# Reshaping a minibinder against a halobacterial UspA domain

Let's begin with the starting design, a helical minibinder of 94 residues modelled against a UspA domain-containing protein from Halobacteria.

The target sequence: MTVLVAVKEAENSHNVLEAAETLARQFDDELEVLHVLSRDEFVNLEQTSVSETADAVDPNEVREIAASIASEIAEPVVDEFVATGAVGDAAGEIISLAKRRDARYIVIGVRKRSAVGKAVFGSTAQQVLTSVDRPTLAVPRVSETPE

The starting binder: SREMIKAKKILGRAFEELLERYKKEQGGKPRVLFSDETIVRLFEELKEKIREKFKDNPEIQAKFLRMVDRALKRLGPHMALIFFVLFVREAKRL

Predicted starting complex, target first:
């Protein structure tokens, strides 16, 4: 089966990826690393390409680039993984891929709050956690720059 | 046109060479870990290569110099790198 981990930024993804790798190893599962380029990012790329080169942007090519981003984030951290890219709403793409893979776990990063006493989830994590139909691990991301 | 197609391929190769050199200079660091300053410096160097390689074609030279500036302005450093990866891929299909 598959453990699916979603990553957005190279920074602050180290402990999220390590947790996902640990789960995948415990279950002898494949580790799949997903990066989602937002709709806004895609639209900005498309508008710039049309304006500057008259070329349309193929969504399949953007998904391939998103997969390369996932690979670049994961490679320094985990040993074996499959990288996948998507374009769209991050929460929707995470849930959709998890269904297609029949993933055992979804693993996502959440922003760690300092000193306030409450966990605050970003919009993507909140949407995933309220919509999932499978076990989901929320891992507090460690900031590289202290506040 | 065939002239523009050739020019796009030349620019694409120049970008690929610079990106590979910058990865080596950064200790093999992937592009997602480049600082904004490093990326801006890469594009400044690409502009120097555009001036050199298109010295004899001022219209193409000016077009490509503007494209670099506009990509950086519209997209920011990291997304401008992605734009140029897409540009290279399209140039290879022509």
């Amino acid at each position: 089966m598959t453990v699916l981990v979603a990553v957005k930024e190279a920074e602050n993804s180290h402990n999220v990826l390590e947790a996902a790798e640990t789960l995948a190893r415990q279950f002898d599962d494949e580790l799949e690393v997903l990066h989602v380029l937002s709709r806004d990012e895609f639209v900005n790329l498309e508008q710039t390409s049309v304006s500057e080169t008259a070329d349309a942007v193929d969504p399949n090519e953007v998904r391939e680039i998103a997969a390369s981003i996932a690979s670049e984030i994961a490679e320094p951290v985990v040993d074996e993984f499959v990288a996948t890219g998507a374009v769209g709403d991050a929460a929707g793409e995470i849930i959709s891929l998890a269904k297609r893979r029949d993933a055992r776990y979804i693993v996502i990063g959440v922003r760690k709050r300092s000193a306030v006493g409450k966990a605050v989830f970003g919009s993507t994590a909140q949407q995933v956690l309220t919509s999932v139909d499978r076990p989901t691990l929320a891992v507090p991301r460690v900031s590289e720059t202290p506040e | 046109s065939r002239e523009m197609i050739k020019a796009k391929k030349i620019l694409g190769r120049a970008f690929e060479e610079l990106l590979e050199r910058y990865k080596k200079e950064q200790g093999g660091k992937p592009r997602v870990l480049f600082s904004d300053e490093t990326i801006v410096r890469l594009f400044e160097e690409l502009k120097e290569k555009i001036r050199e390689k298109f010295k004899d074609n001022p219209e193409i030279q000016a077009k490509f110099l503007r494209m670099v500036d506009r990509a950086l302005k519209r997209l920011g450093p990291h997304m401008a790198l992605i734009f140029f990866v897409l540009f290279v891929r399209e140039a290879k299909r022509l």

The binder's fourth helix lay across target L45 and I65, with polar side chains reaching toward target D55, E61 and E64. Its third helix ran beside target N44, T48 and E52, and a binder loop containing R31, V32 and L33 met target E72 and A10.

Every structure and binding effect you will meet here was computed, and none was measured in a laboratory. At each step, a script made changes to the parent sequence, meaning the best design up to then.

## Step 1: V32L, K63F, L86D

With V32->L, K63->F and L86->D in place, the target was predicted to be engaged far worse than by the parent sequence. Binder V32 had hydrogen-bonded through its backbone to target E72, K63 had grazed target E52, and L86 had nestled against target L45, E61 and I65. The variant could not be placed reliably. My suspect is the aspartate, a negative charge among greasy side chains and beside a glutamate.

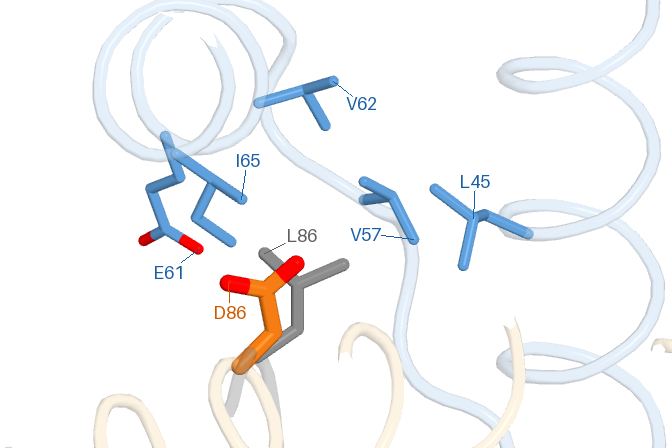
L86->D near target L45, E61 and I65, overlaid on the earlier pose, with the old side chain gray, the new one orange and target residues blue. Here and below, any dashes link polar atoms that lie close in one sampled model; the text goes by what most predictions agree on, which may be fewer bonds.

## Step 2: M67I, R70W, L86M

Predicted binding strength for the M67->I, R70->W and L86->M variant was far below that of the parent sequence. Binder M67 and R70, on the third helix, had both leaned on target E52, with R70 forming a salt bridge. Tryptophan cannot supply that charge, which may have mattered, but no dependable pose emerged to show it.

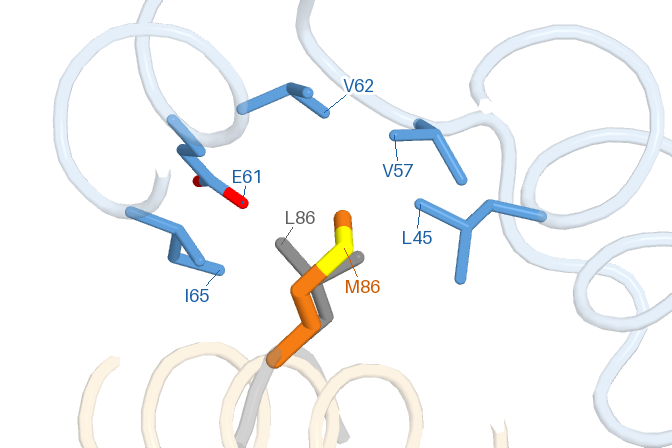
L86->M beside target L45, V57 and I65, superimposed on the earlier pose.

## Step 3: L33K, A71S

Taken together, L33->K and A71->S appeared to disfavor binding strongly in the prediction. Binder L33 had rested on target A10, while A71 had only brushed target T48. Both changes made a nonpolar position polar, a plausible cost, though the variant's placement was too uncertain to tell.

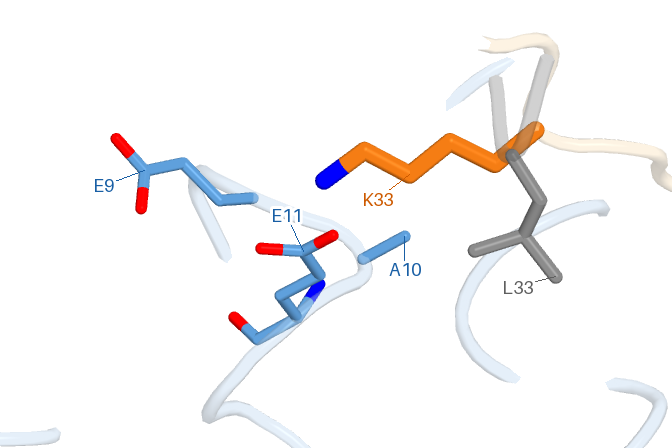
L33->K near target E9, A10 and E11, laid over the earlier pose.

## Step 4: F83L, F87M

With F83->L and F87->M, the binder's modelled hold on the target was about the same. On the fourth helix, L83 kept target L45 and S49 but let go of T48. Binder M87 met target T53 as the phenylalanine had, and binder M67 now reached it too. So these positions seemed to accept hydrophobic side chains without rings. The parent sequence was retained.

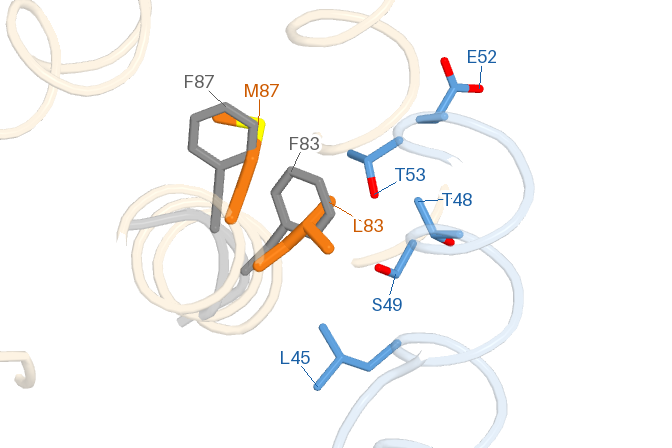
F83->L and F87->M against target L45, T48, S49 and T53.

## Step 5: I82L, L86V

With I82->L and L86->V in place, predicted engagement was far poorer than for the parent sequence. Both binder positions kept target I65, but both lost target L45: L82 met L37 and I69 instead, and the shorter V86 met V57 while giving up E61. Binder V32 also lost its backbone hydrogen bond to target E72. I infer that shape mattered here, since the side chains were still hydrophobic.

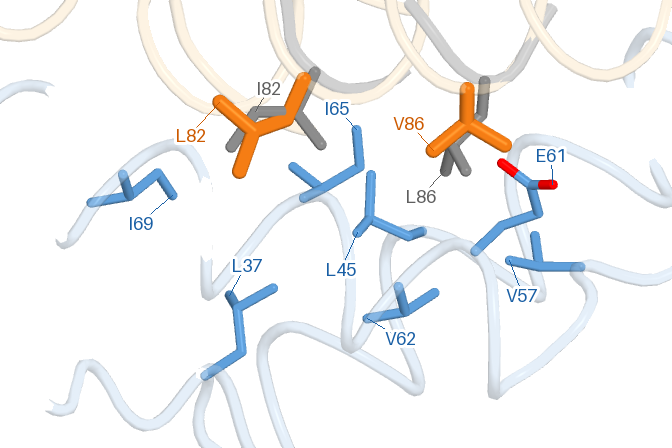
I82->L and L86->V among target L37, L45, V57, I65 and I69.

## Step 6: L86H, E90Y, R93Y

Computed binding strength for the L86->H, E90->Y and R93->Y variant fell far short of the parent sequence. Binder E90 had sat awkwardly near the like-charged target D55, and R93 had paired with target E61. Any relief at position 90 was perhaps outweighed by losing that salt bridge and putting a polar ring at 86. No trustworthy pose was found.

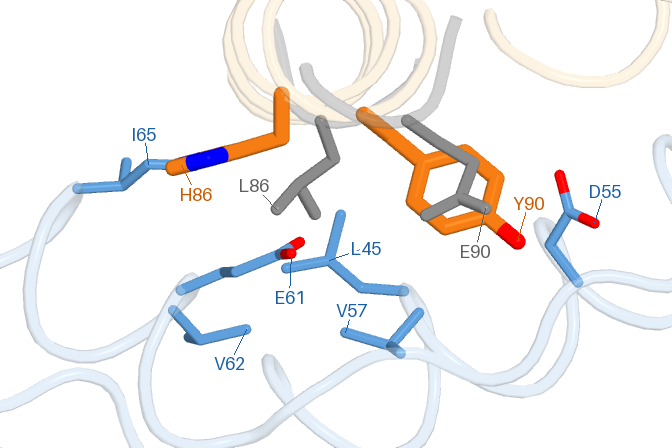
L86->H and E90->Y near target L45, D55, E61 and I65, overlaid on the earlier pose.

## Step 7: L86A, R89Y, R93N

As a set, L86->A, R89->Y and R93->N appeared to weigh heavily against predicted binding. The two binder arginines had formed salt bridges with target E64 and E61. The variant, which found no clear seat, lacked both charges and most of the leucine's bulk. Notice that position 86 had never changed alone, so its share of these losses stayed uncertain.

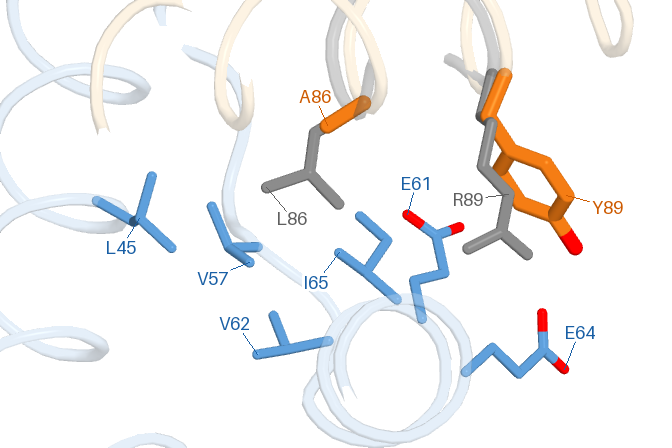
L86->A and R89->Y near target L45, E64 and I65, superimposed on the earlier pose.

## Step 8: A71L, F83Y, F87G

With A71->L, F83->Y and F87->G, the predicted hold loosened sharply. Binder F83 had covered target L45, T48 and S49, and F87 had covered target T53. Unlike step 4, this stripped away the side chain at 87, and glycine tends to destabilize helices. Added bulk at 71 and 83 might also have crowded target T48, but the pose was unreliable.

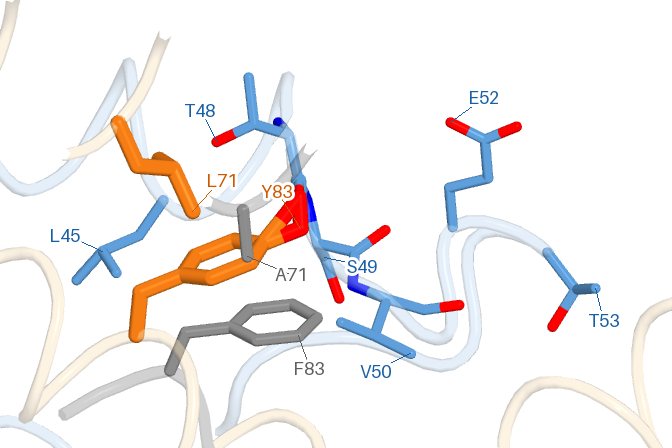
F83->Y and A71->L around target L45, T48, S49 and E52.

## Step 9: R70S, A71G, R89A

With R70->S, A71->G and R89->A in place, the target was predicted to be engaged much less well than by the parent sequence. The model offered no convincing arrangement. These changes removed the arginines that had paired with target E52 and E64 and put glycine into the third helix, and either could have been costly.

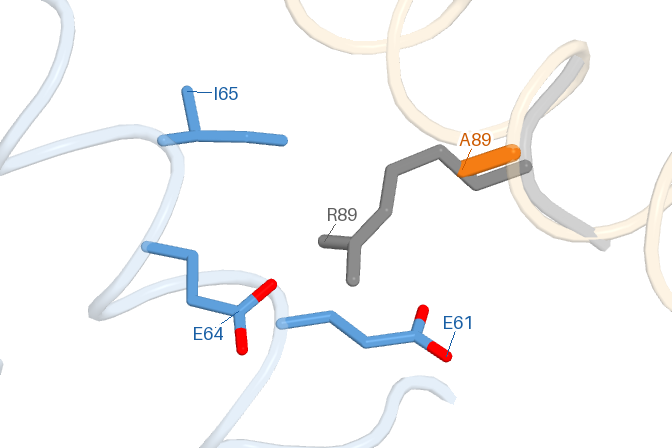
R89->A near target E61, E64 and I65, laid over the earlier pose.

## Step 10: K8I, L33G

Modelled binding strength for the K8->I and L33->G variant was far lower than for the parent sequence. Binder K8, on the first helix, had skimmed target T53 and D55, and L33 had met target A10. Neither replacement kept a consistent contact. Binder K63 gained a hydrogen bond to the backbone of target E52, but binder R74 lost its salt bridge to that residue. The loop may have needed a side chain at 33 to anchor it.

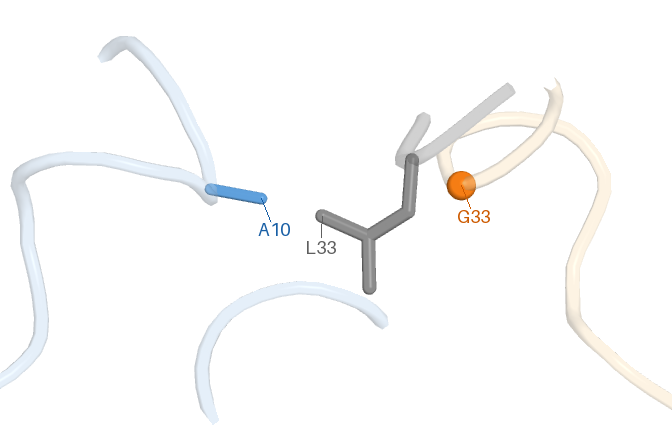
L33->G beside target A10.

## Step 11: L33F, R74K

Taken as a pair, L33->F and R74->K appeared to favor binding in the prediction. Binder F33 kept target A10 and extended to I73 and P76, a nonpolar patch well suited to a broad ring. On the third helix, K74 lost the arginine's contact with target T48 but preserved the hydrogen bond to S51 and the salt bridge to E52. Binder M79 also reached target L37. The ring is my likelier explanation, though it was not tested alone. Both changes entered the parent sequence.

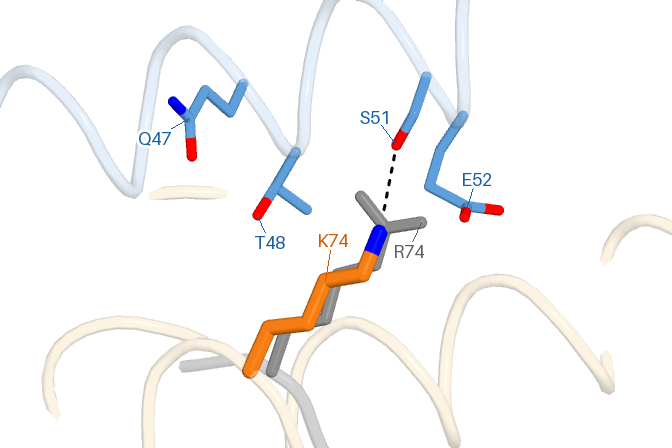
R74->K beside target T48, S51 and E52.

## Step 12: P30L, M79L, E90K

With P30->L, M79->L and E90->K, the computed hold tightened. In the loop, L30 lay against target E72 as the proline had. On the fourth helix, L79 kept target E41 and L45 but released L37. Now consider position 90: lysine put a positive charge beside target D55 and added hydrogen bonds to target S49 and the backbone of A56. That reversal plausibly helped, although the credit belonged to the trio. All three were carried forward.

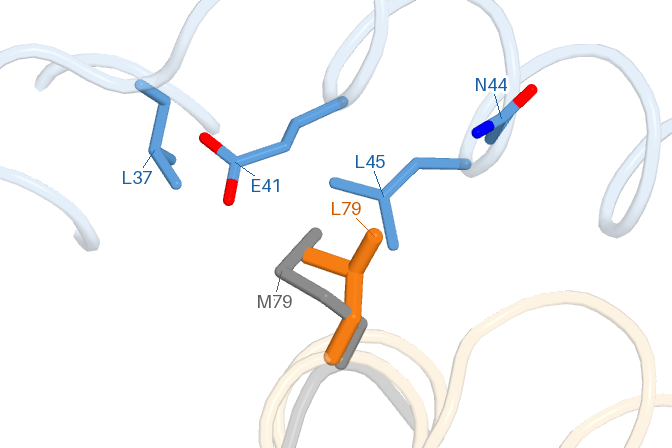
M79->L among target L37, E41, N44 and L45.

## Step 13: L75K, V85F, R89K

With L75->K, V85->F and R89->K in place, modelled engagement was far worse than for the new parent sequence. Binder L75 had fitted against target N44, L45 and T48, and V85 against target I65. Lysine preserved the charge at 89, so I would look first at the charge introduced at 75 or the bulk at 85. Without a credible pose, that remains a guess.

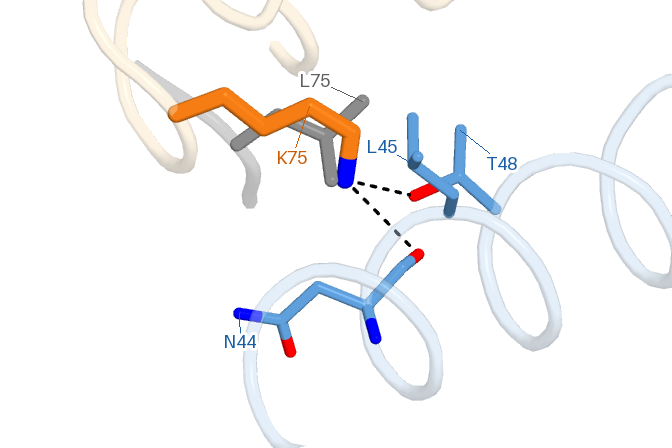
L75->K near target N44, L45 and T48.

## Step 14: L30G, F33L, F87Y

Predicted binding strength for the L30->G, F33->L and F87->Y variant was lower than for the parent sequence. Binder G30 hardly reached target E72, and L33 met target I73 in place of A10 and P76, while Y87 kept target T53. Binder V32 also lost target A10, and binder L86 lost target L45. Smaller loop side chains may have let the binder sit less snugly.

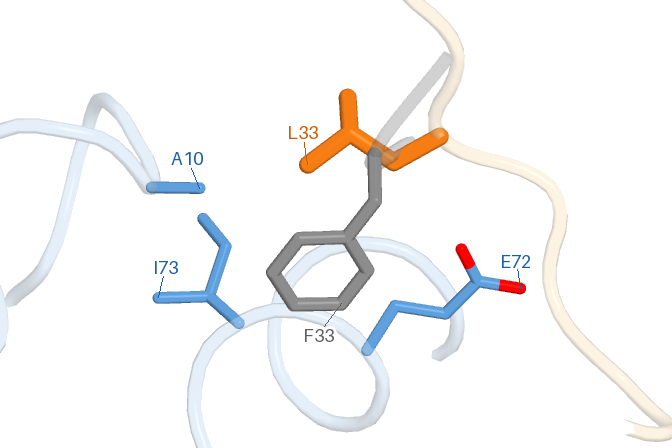
F33->L near target A10, E72 and I73, with the old binder laid onto the new pose.

## Step 15: L30D, K90L

Together, L30->D and K90->L appeared strongly unfavorable to predicted binding. No secure placement emerged, but the chemistry suggested two problems. Aspartate brought a negative charge to a position facing target E72, and leucine could offer neither the lysine's side-chain hydrogen bonds nor its charge near target D55.

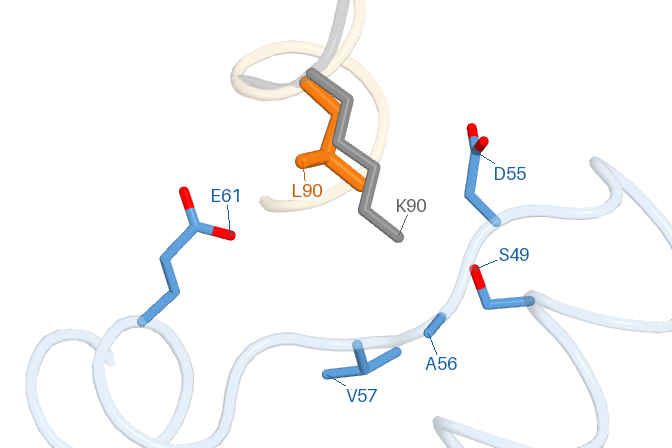
K90->L near target S49, D55 and A56, overlaid on the earlier pose.

## Step 16: R31Y, L79M

With R31->Y and L79->M, the predicted hold loosened. In the parent sequence, binder R31 had hydrogen-bonded to target S68 and formed a salt bridge with E72, whereas Y31 only skirted those residues and I65. Binder M79 met target E41 and L45 just as the leucine had, and binder V85 lost target I65. The missing arginine seemed the likelier cause, and the parent sequence stayed.

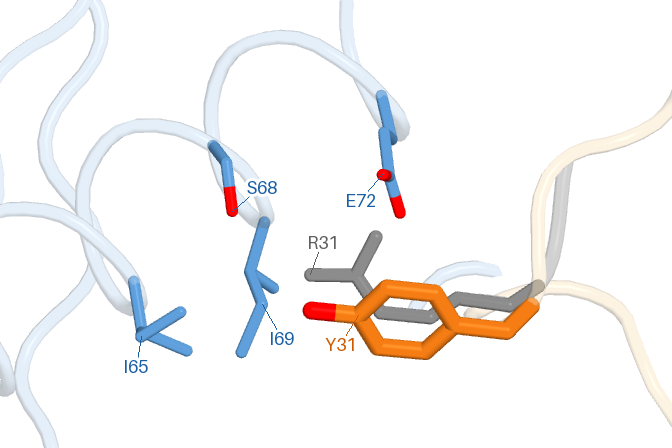
R31->Y beside target I65, S68, I69 and E72.

## The resulting design

The best design overall came from step 12 and carried P30->L, L33->F, R74->K, M79->L and E90->K. It was predicted to bind far better than the start, with a confidently modelled interface.

Its sequence: SREMIKAKKILGRAFEELLERYKKEQGGKLRVFFSDETIVRLFEELKEKIREKFKDNPEIQAKFLRMVDRALKKLGPHLALIFFVLFVRKAKRL

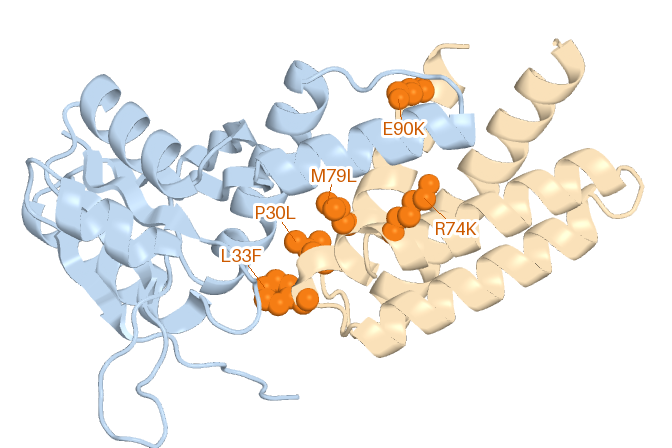
The final complex, with the target pale blue, the binder pale orange and side chains that differ from the start as orange spheres.

## What this target wants

So what should you take away? Because the changes came in groups, these preferences are inferences. The predictions favored a well-fitted hydrophobic center over target L45 and I65, made of binder L75, L79, I82, V85 and L86. Binder positions 83 and 87 accepted either two phenylalanines or leucine and methionine. In the binder loop, the favored combination was L30 against target E72, with V32 and an aromatic F33 over the patch around target A10, I73 and P76.

Around that center, the predictions favored positive side chains facing the target's acids: binder R31 at target E72, R70 at E52, R89 at E64, K90 near D55 and R93 at E61. Binder K74 added a hydrogen bond to target S51.

They disfavored variants that put charge into the hydrophobic center, replaced L86, cut contacting side chains down to glycine, added acids beside the target's acids or removed the positive rim.